Designing a minibinder against a Desulfobacterales thioesterase domain

The binder covers a patch made up of a target strand, the helical surface beside it and the surrounding loops. The target is a thioesterase domain-containing protein from unclassified Desulfobacterales.

Target sequence: MDGFKTRRVIRLKETDGAGVIFFVNYFAFAHETYELFMEEIGYSLGRIIQQESFLLPIVHAESDYHRMLKLEDSITIVLNVSRIGRTSFTVVYDYFLEDEELAATVKTVHVCVDKTTLKKRPIPEELRQALEEYEKA

Starting minibinder, 86 residues: GFSERFEDVLELTVGGKKWTLDFSFEATQNPDGTAKADISALVRRPDGPIKGSLSAKAAFVTPLDARRFAREVAEFFLRLFASNLQ

Folding the sequences together gives this model.
């Protein structure tokens, strides 16, 4: 499976006066992609907040920026799961330009915790299985 | 080339609680145009057991871009962390 994908075009509101993307938008785009991904696999953030007994807080983030994105660049963000542990998983977001040049990578580490105690707990089996369908080495 | 280093603390209130991010930033650009910028951060919730960390790297062409990089990444990470306690 080639990962979960979203596409977007960089717009003026996302850039500075020189047409270069504000760095904060890389993370904003990743988070929007994550929300869509979680909805696609049946665990929307709304469902988790309102109905589930667990939360998936981010405990670590990494990013690497190879090329500045600028106004009117068209990108595809590819989400893959890079590692699934007993209580945690890592999500990787690769930002590709139209010519398939990798402009940036963002990684987030999520930990499954009990909503009440905030102690680590195993990832629920159904969620684990859904994440595994997007796992890459 | 240039070299910059600084530390700062960002605060954000979410749900009536304060979140803080202590971060350090270091950037270097060599005369040949090669560059790096690193941010390291520790996120603290005043009353929670969970904390987080951030690492980010970028190539930069000016000191202004490096400062903007550090502040934008730090602020977004803090907001992202705070929102995940939903």
């Amino acid at each position: 499976m080639d990962g979960f994908k979203t596409r977007r075009v960089i717009r003026l509101k996302e850039t500075d006066g020189a047409g270069v993307i504000f760095f904060v938008n890389y993370f904003a785009f990743a988070h929007e992609t994550y929300e869509l991904f979680m909805e696609e696999i049946g665990y929307s953030l709304g469902r988790i907040i309102q109905q589930e007994s667990f939360l998936l807080p981010i405990v670590h983030a990494e990013s690497d920026y190879h090329r500045m994105l600028k106004l009117e660049d068209s990108i595809t963000i590819v989400l893959n799961v890079s590692r699934i542990g007993r209580t945690s998983f890592t999500v990787v977001y690769d930002y590709f330009l139209e010519d398939e040049e990798l402009a940036a990578t963002v990684k987030t580490v999520h930990v499954c915790v009990d909503k009440t105690t905030l102690k680590k707990r195993p990832i629920p089996e159904e969620l684990r299985q859904a994440l595994e369908e997007y796992e890459k080495a | 080339g240039f070299s910059e280093r600084f530390e700062d603390v960002l605060e954000l209130t979410v749900g009536g609680k304060k979140w803080t991010l202590d971060f350090s930033f270091e950037a270097t650009q060599n005369p040949d145009g090669t560059a790096k910028a690193d941010i390291s951060a520790l996120v603290r919730r005043p009353d929670g057991p969970i904390k987080g960390s951030l690492s980010a790297k970028a190539a930069f062409v000016t000191p202004l871009d490096a400062r903007r990089f550090a502040r934008e990444v730090a602020e977004f990470f803090l907001r992202l962390f705070a929102s995940n306690l939903q």

At the start, the binder's fourth strand pairs with target residues Val59 to Tyr65, while its helix lies against target Phe23, Phe27 and His31. Each step makes one mutation in the template, meaning the best binder so far. All structures and outcomes here are computed: a prediction, not an experiment, decides each verdict.

Step 1. Problem: Is predicted binding better after Ala56 to Asn, or not? Solution: Not. It's worse. Ala56, on the binder's pairing strand, only grazes target Ser63 and Tyr65. The Asn variant has no reliable modelled pose, so its contacts cannot be read, but a larger side chain may fit poorly here.

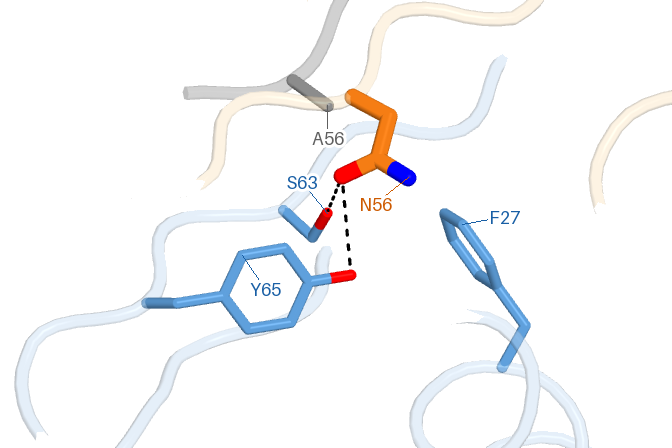
Ala56 to Asn near target Phe27, Ser63 and Tyr65, with the old side chain gray, the new one orange and target residues blue. These views use one predicted model apiece and draw its polar contacts as dashes; the text goes by what most predictions agree on, which may be fewer bonds.

Step 2. Problem: Is the Leu54 to Asn variant predicted to bind more strongly than the template? Solution: No, more weakly. Leu54, on the same strand, rests against target Ala61. With Asn, the binder cannot be placed with confidence. A polar amide is probably a poor substitute for this hydrophobic contact.

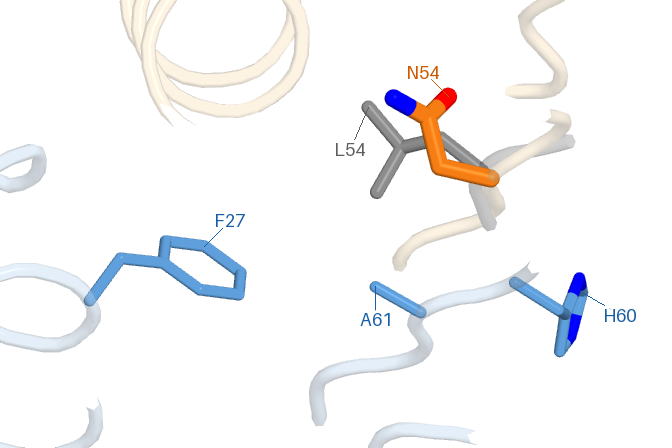
Leu54 to Asn, with target Phe27, His60 and Ala61.

Step 3. Problem: Is Ser55 to Lys a predicted help, a hindrance, or neither for binding? Solution: A help. Lys keeps this strand position's backbone hydrogen bonds to target Ala61 and Ser63 and adds packing against His60. Binder Phe77 also reaches His60, although Phe81 leaves target Ile58. The long side chain may help by covering the neighboring strand. Lys55 joins the template.

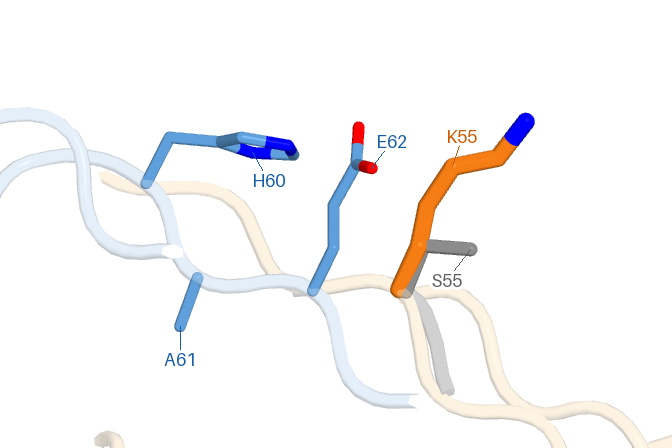
Ser55 to Lys, with target His60, Ala61 and Glu62.

Step 4. Problem: Up, down, or flat: predicted binding after Lys55 to Gln? Solution: Down. Gln keeps the backbone bonds and the contact with target His60, while binder Phe77 loses His60 and Phe81 regains target Ile58. Reaching His60 is evidently not enough. Lysine's positive charge may suit nearby target Glu62, though no salt bridge appears. Lys55 stays.

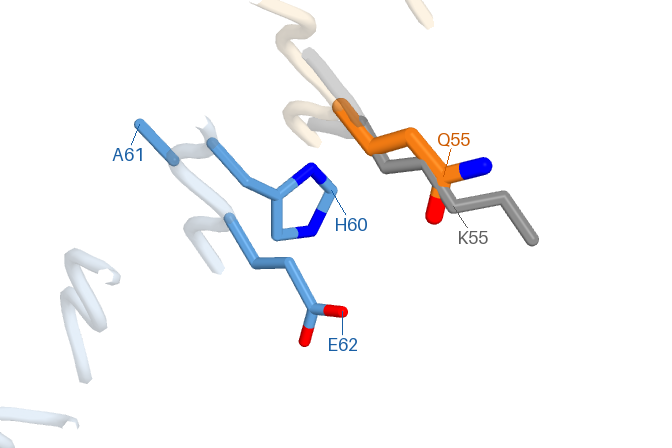
Lys55 to Gln, with target His60, Ala61 and Glu62.

Step 5. Problem: Is Phe81 to Asn expected to let the binder engage the target more strongly? Solution: No, less strongly. This helix position trades packing on target Val59 for a hydrogen bond to the Ile58 backbone. Binder Glu72 gains target Phe22, but Ile50 and Asn84 lose target Val113 and Pro57, respectively. The new bond apparently cannot repay the lost packing.

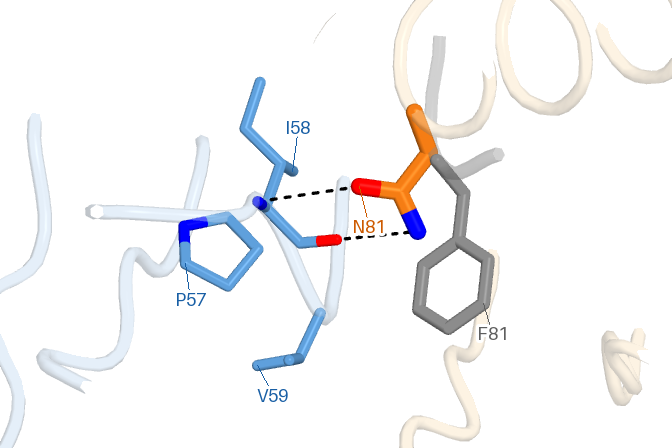
Phe81 to Asn, with target Pro57, Ile58 and Val59.

Step 6. Problem: Is modelled binding better after Phe60 to Leu, or not? Solution: Not. It's worse. Phe60, in the loop after the binder's strand, lies against target Phe23, Tyr65 and Met68. Leu loses Tyr65, and the variant falls behind despite added packing by binder Arg68 and Phe81. This aromatic patch seems to prefer a broad ring.

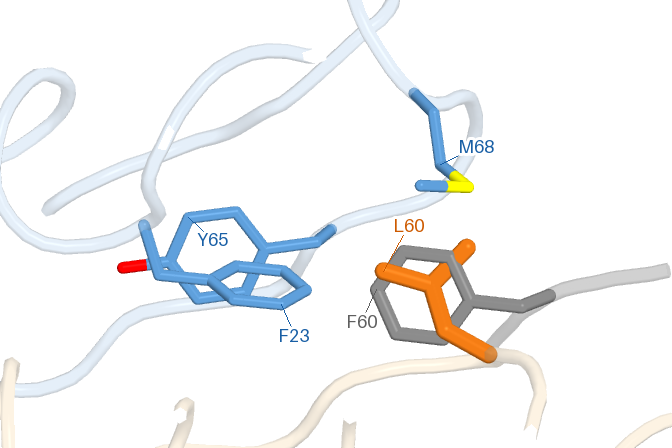
Phe60 to Leu, with target Phe23, Tyr65 and Met68.

Step 7. Problem: Is the Asn84 to Ser variant a stronger predicted binder than the template? Solution: Yes, stronger. Near the end of the binder's helix, Ser keeps the contact with target Pro57 and adds a hydrogen bond to the Ile58 backbone, which a small hydroxyl may reach easily. Elsewhere, binder Arg68 forms a salt bridge with target Asp16, and Glu72 meets target Phe22. Ser84 is carried forward.

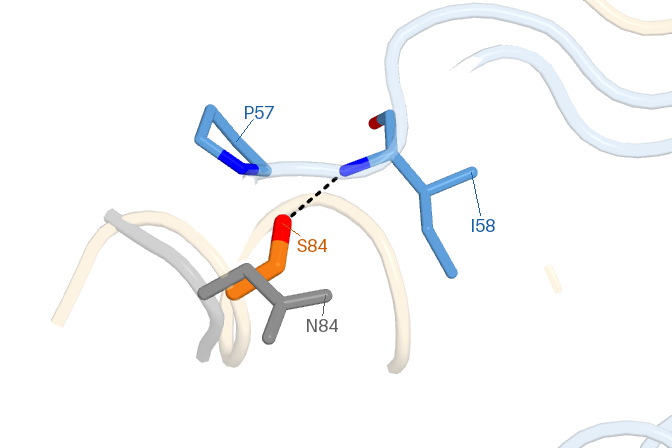
Asn84 to Ser, with target Pro57 and Ile58.

Step 8. Problem: What is the predicted verdict on Pro49 to Ala: help, hindrance, or neither? Solution: A large hindrance. Pro49, in the loop before the binder's strand, sits against target Leu118, whereas Ala finds no lasting contact. Neighboring Ile50 also loses target Val59 and Val113. Proline's rigid ring probably both supplies packing and holds the loop in position.

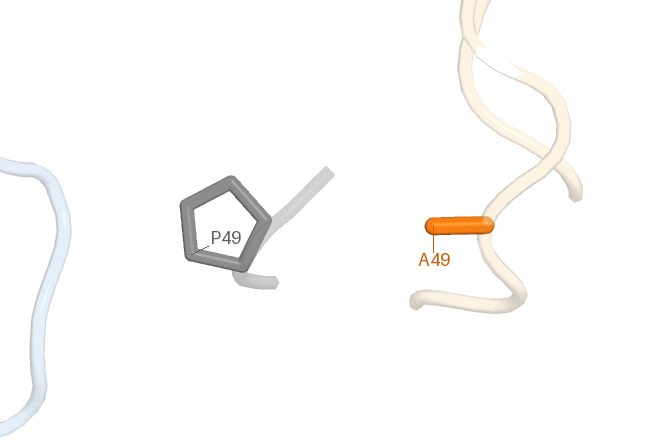
Pro49 to Ala, with the old binder laid onto the new pose and no target residue near enough to draw.

Step 9. Problem: Up, down, or flat: computed binding after Ala59 to Asn? Solution: Down. This binder loop residue keeps its backbone hydrogen bond to target Tyr65, and the amide adds no contact. Binder Ile50 loses target Val59, but that distant change does not clearly explain the result.

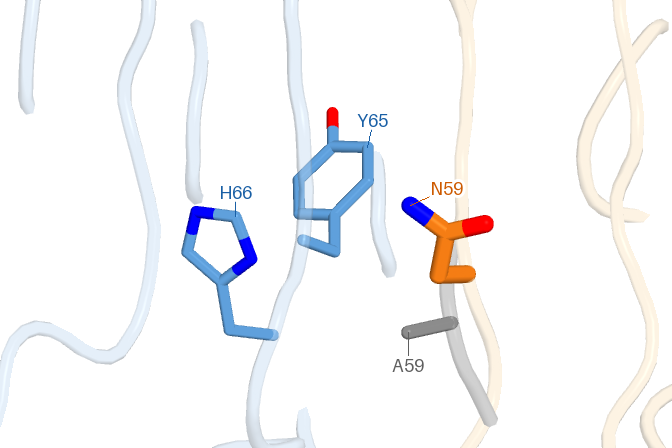
Ala59 to Asn, with target Tyr65 and His66.

Step 10. Problem: Will Ser84 to Asp let the modelled binder engage the target more strongly? Solution: No, far less strongly. Asp retains the packing on target Pro57 and the bond to the Ile58 backbone, with only small shifts elsewhere. The contacts do not account for so large a drop, but partly burying a negative charge beside these nonpolar residues could be costly.

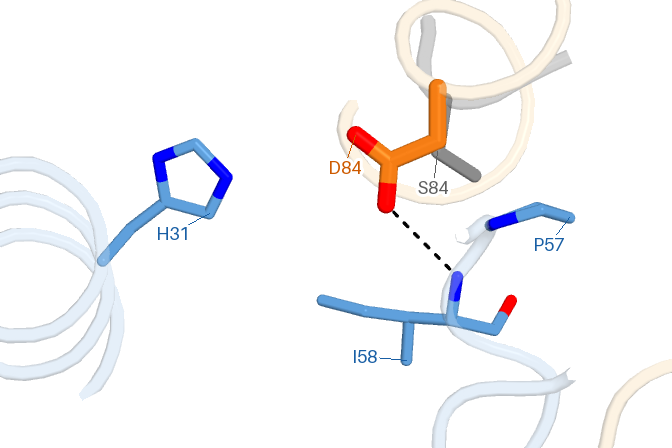
Ser84 to Asp, with target His31, Pro57 and Ile58.

Step 11. Problem: Is predicted binding better after Ser84 to His, or not? Solution: Not. It's worse. His packs against target Pro57 and Ile58 and hydrogen-bonds to His31, but gives up the Ile58 backbone bond. Binder Leu54 gains target Phe27, while Phe60 loses target Tyr65 and Arg67. Taken with Asn and Asp, this suggests a site best suited to a small, neutral hydrogen-bonding group.

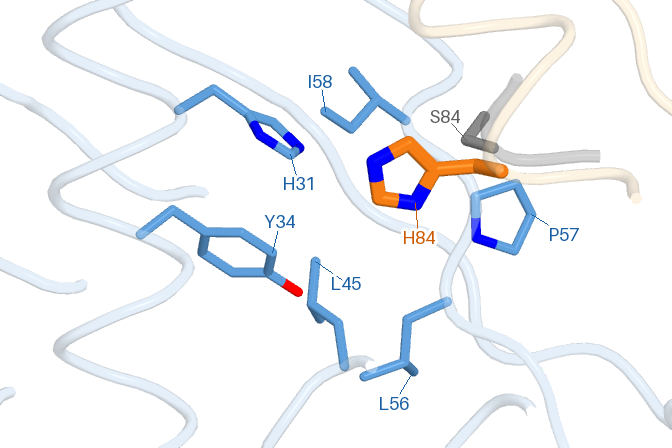
Ser84 to His, with target residues including His31, Pro57 and Ile58.

Step 12. Problem: Is the Phe76 to Gly variant expected to bind more strongly than the template? Solution: Yes, more strongly. Phe76, in the binder's helix, presses on target Val24, Phe27 and Ala28, while Gly just brushes Val24 and Phe27. Binder Val73 gains target Tyr65, Arg68 packs against target Asp16, and Ile50 moves from target Val59 and Val113 to Pro57. Binder Phe77 loses target His60. Removing the ring may let the helix settle better, though the contacts leave this uncertain. Gly76 enters the template.

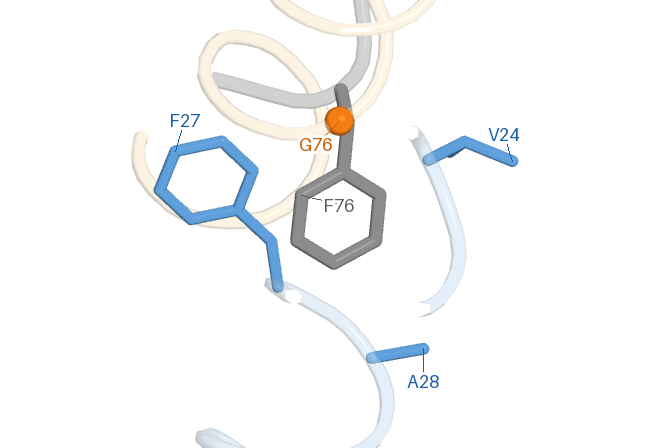
Phe76 to Gly, with target Val24, Phe27 and Ala28.

Step 13. Problem: Is Gly52 to Asn predicted to help binding, hinder it, or do neither? Solution: It hinders greatly. Gly52, on the binder's strand, has only slight contact with target Val59. Asn adds a hydrogen bond to the target Ile58 backbone, but binder Leu54 loses target Ala61 as Phe77 and Phe81 reach target Glu62 and Ala61. A side chain here may push the strand out of its best position.

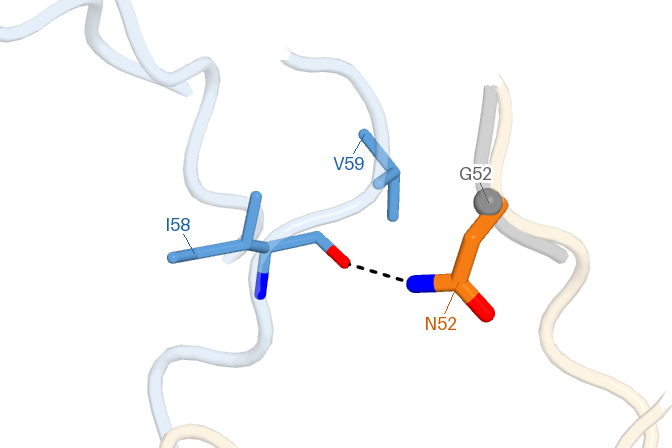
Gly52 to Asn, with target Ile58 and Val59.

Step 14. Problem: Up, down, or flat: expected binding after Leu54 to Arg? Solution: Far down. Arg contacts target His60 instead of Ala61. Binder Ser53 loses its backbone pairing with target Val59, and Pro49 and Ile50 come away from target Leu118 and Pro57. As with Asn, a polar group seems unsuited to this hydrophobic spot, and here the strand pairing frays too.

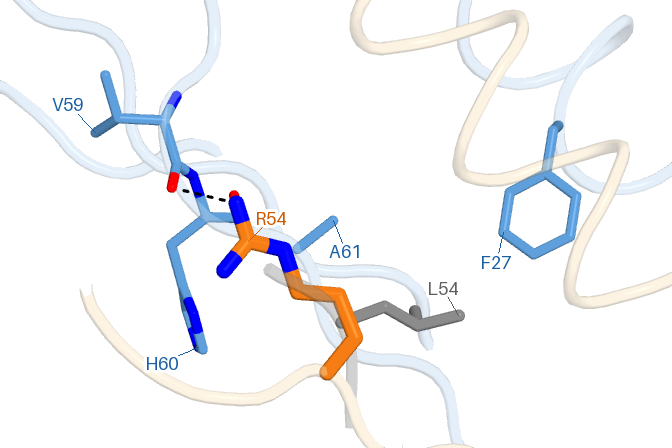
Leu54 to Arg, with target Phe27, Val59, His60 and Ala61.

Step 15. Problem: Is Phe60 to Trp predicted to let the binder engage the target more strongly? Solution: No, about as strongly. Trp covers the same target residues, Phe23 and Tyr65 through Met68, and adds a hydrogen bond to the Tyr65 backbone without clear benefit. Either aromatic ring seems to provide the coverage that Leu lacks. The template keeps Phe60.

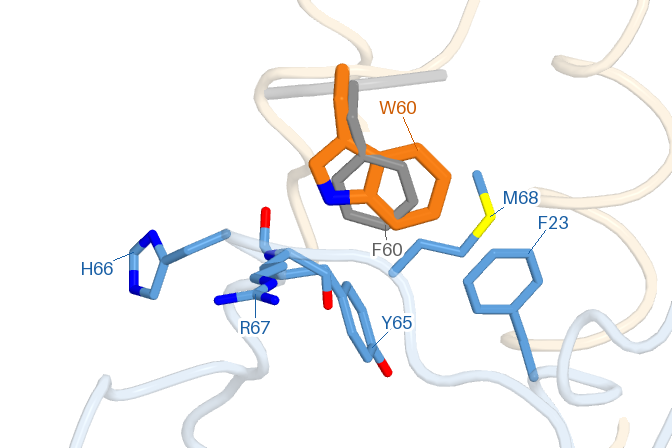
Phe60 to Trp, with target Phe23, Tyr65, His66, Arg67 and Met68.

Step 16. Problem: Is computed binding better after Val73 to Phe, or not? Solution: Not. It's far worse. Val73, in the binder's helix, nestles among target Phe23, Phe27 and Tyr65. Phe loses Phe23, and gains by binder Ile50 and Leu54 do not compensate. The space between these target rings is probably too tight for another.

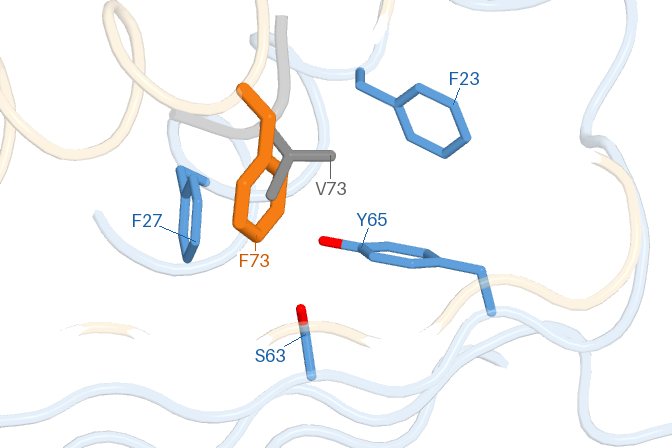
Val73 to Phe, with target Phe23, Phe27, Ser63 and Tyr65.

Step 17. Problem: Is the Ala56 to Tyr variant a stronger predicted binder than the template? Solution: No, much weaker. Tyr turns alanine's light touch on target Ser63 and Tyr65 into full packing, and binder Leu54 gains target Phe27. Added contact does not explain a loss, but with Asn also unfavorable, this strand position likely has little spare room.

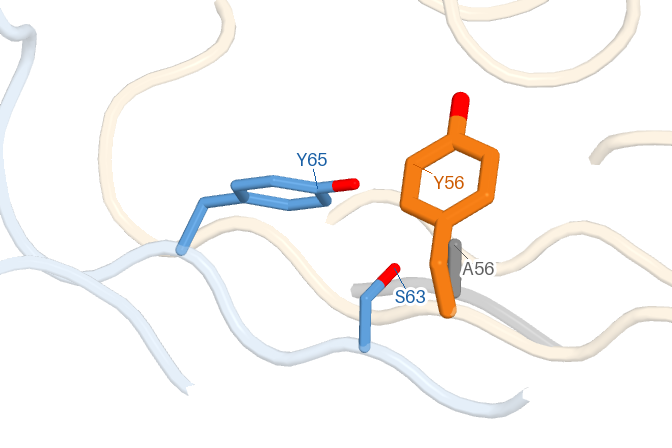
Ala56 to Tyr, with target Ser63 and Tyr65.

Step 18. Problem: For modelled binding, is Lys57 to Pro a help, a hindrance, or neither? Solution: A major hindrance. Lys57 pairs its backbone with target Ser63 and Tyr65 and leans on Asp64. Pro keeps the Asp64 and Tyr65 contacts but loses the Ser63 bond. Proline has no backbone NH to donate, which probably breaks the strand pairing here.

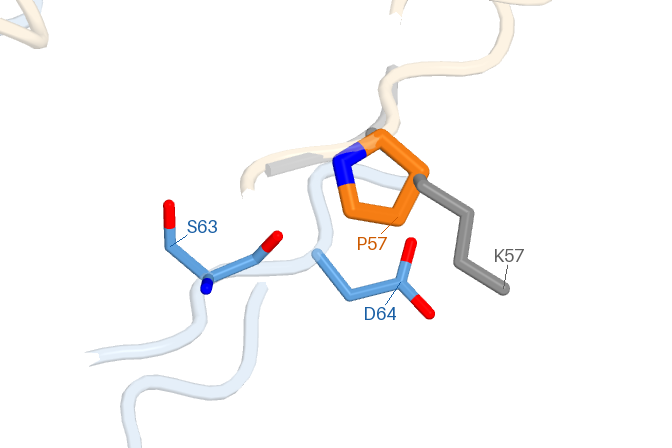
Lys57 to Pro, with target Ser63 and Asp64.

The best design overall comes from step 12 and combines Ser55 to Lys, Asn84 to Ser and Phe76 to Gly. It is predicted to bind far better than the starting design, with a confidently modelled interface.

Final sequence: GFSERFEDVLELTVGGKKWTLDFSFEATQNPDGTAKADISALVRRPDGPIKGSLKAKAAFVTPLDARRFAREVAEGFLRLFASSLQ

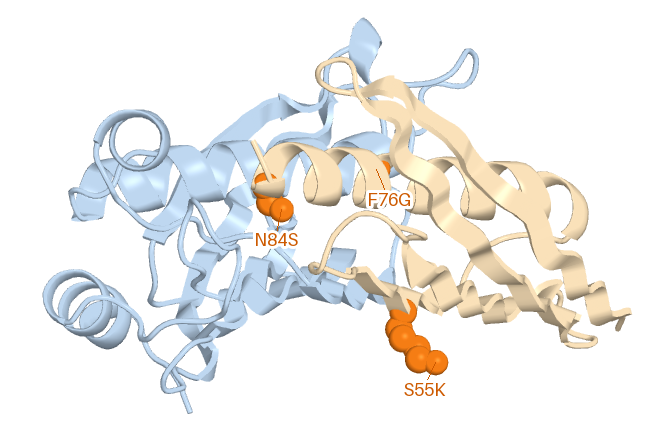
The final complex, with the target pale blue, the binder pale orange and side chains that differ from the start as orange spheres.

For this target, the predictions favor unbroken backbone pairing, in which binder Ser53, Lys55, Lys57 and Ala59 bond along target Val59 to Tyr65. On the binder's strand, they favor Gly at 52, hydrophobic Leu at 54, long, positive Lys at 55 and small Ala at 56. In the flanking loops, they favor Pro49 against target Leu118, Ala over Asn at 59, and Phe or Trp at 60 against target Phe23 and Tyr65.

In the binder's helix, they favor compact Val73 among the target's aromatic rings, Gly over Phe at 76, Phe over Asn at 81, and small, neutral Ser84 at the target Ile58 backbone. Binder Phe69, Phe77 and Leu80 add hydrophobic packing and Arg68 pairs with target Asp16, though none of these is tested by mutation.

The changes to avoid, by these predictions, are added bulk at binder positions 52, 56 and 73, polar groups at 54, proline at 57, negative charge at 84 and the loss of Pro49. An extra hydrogen bond or contact does not by itself improve predicted binding.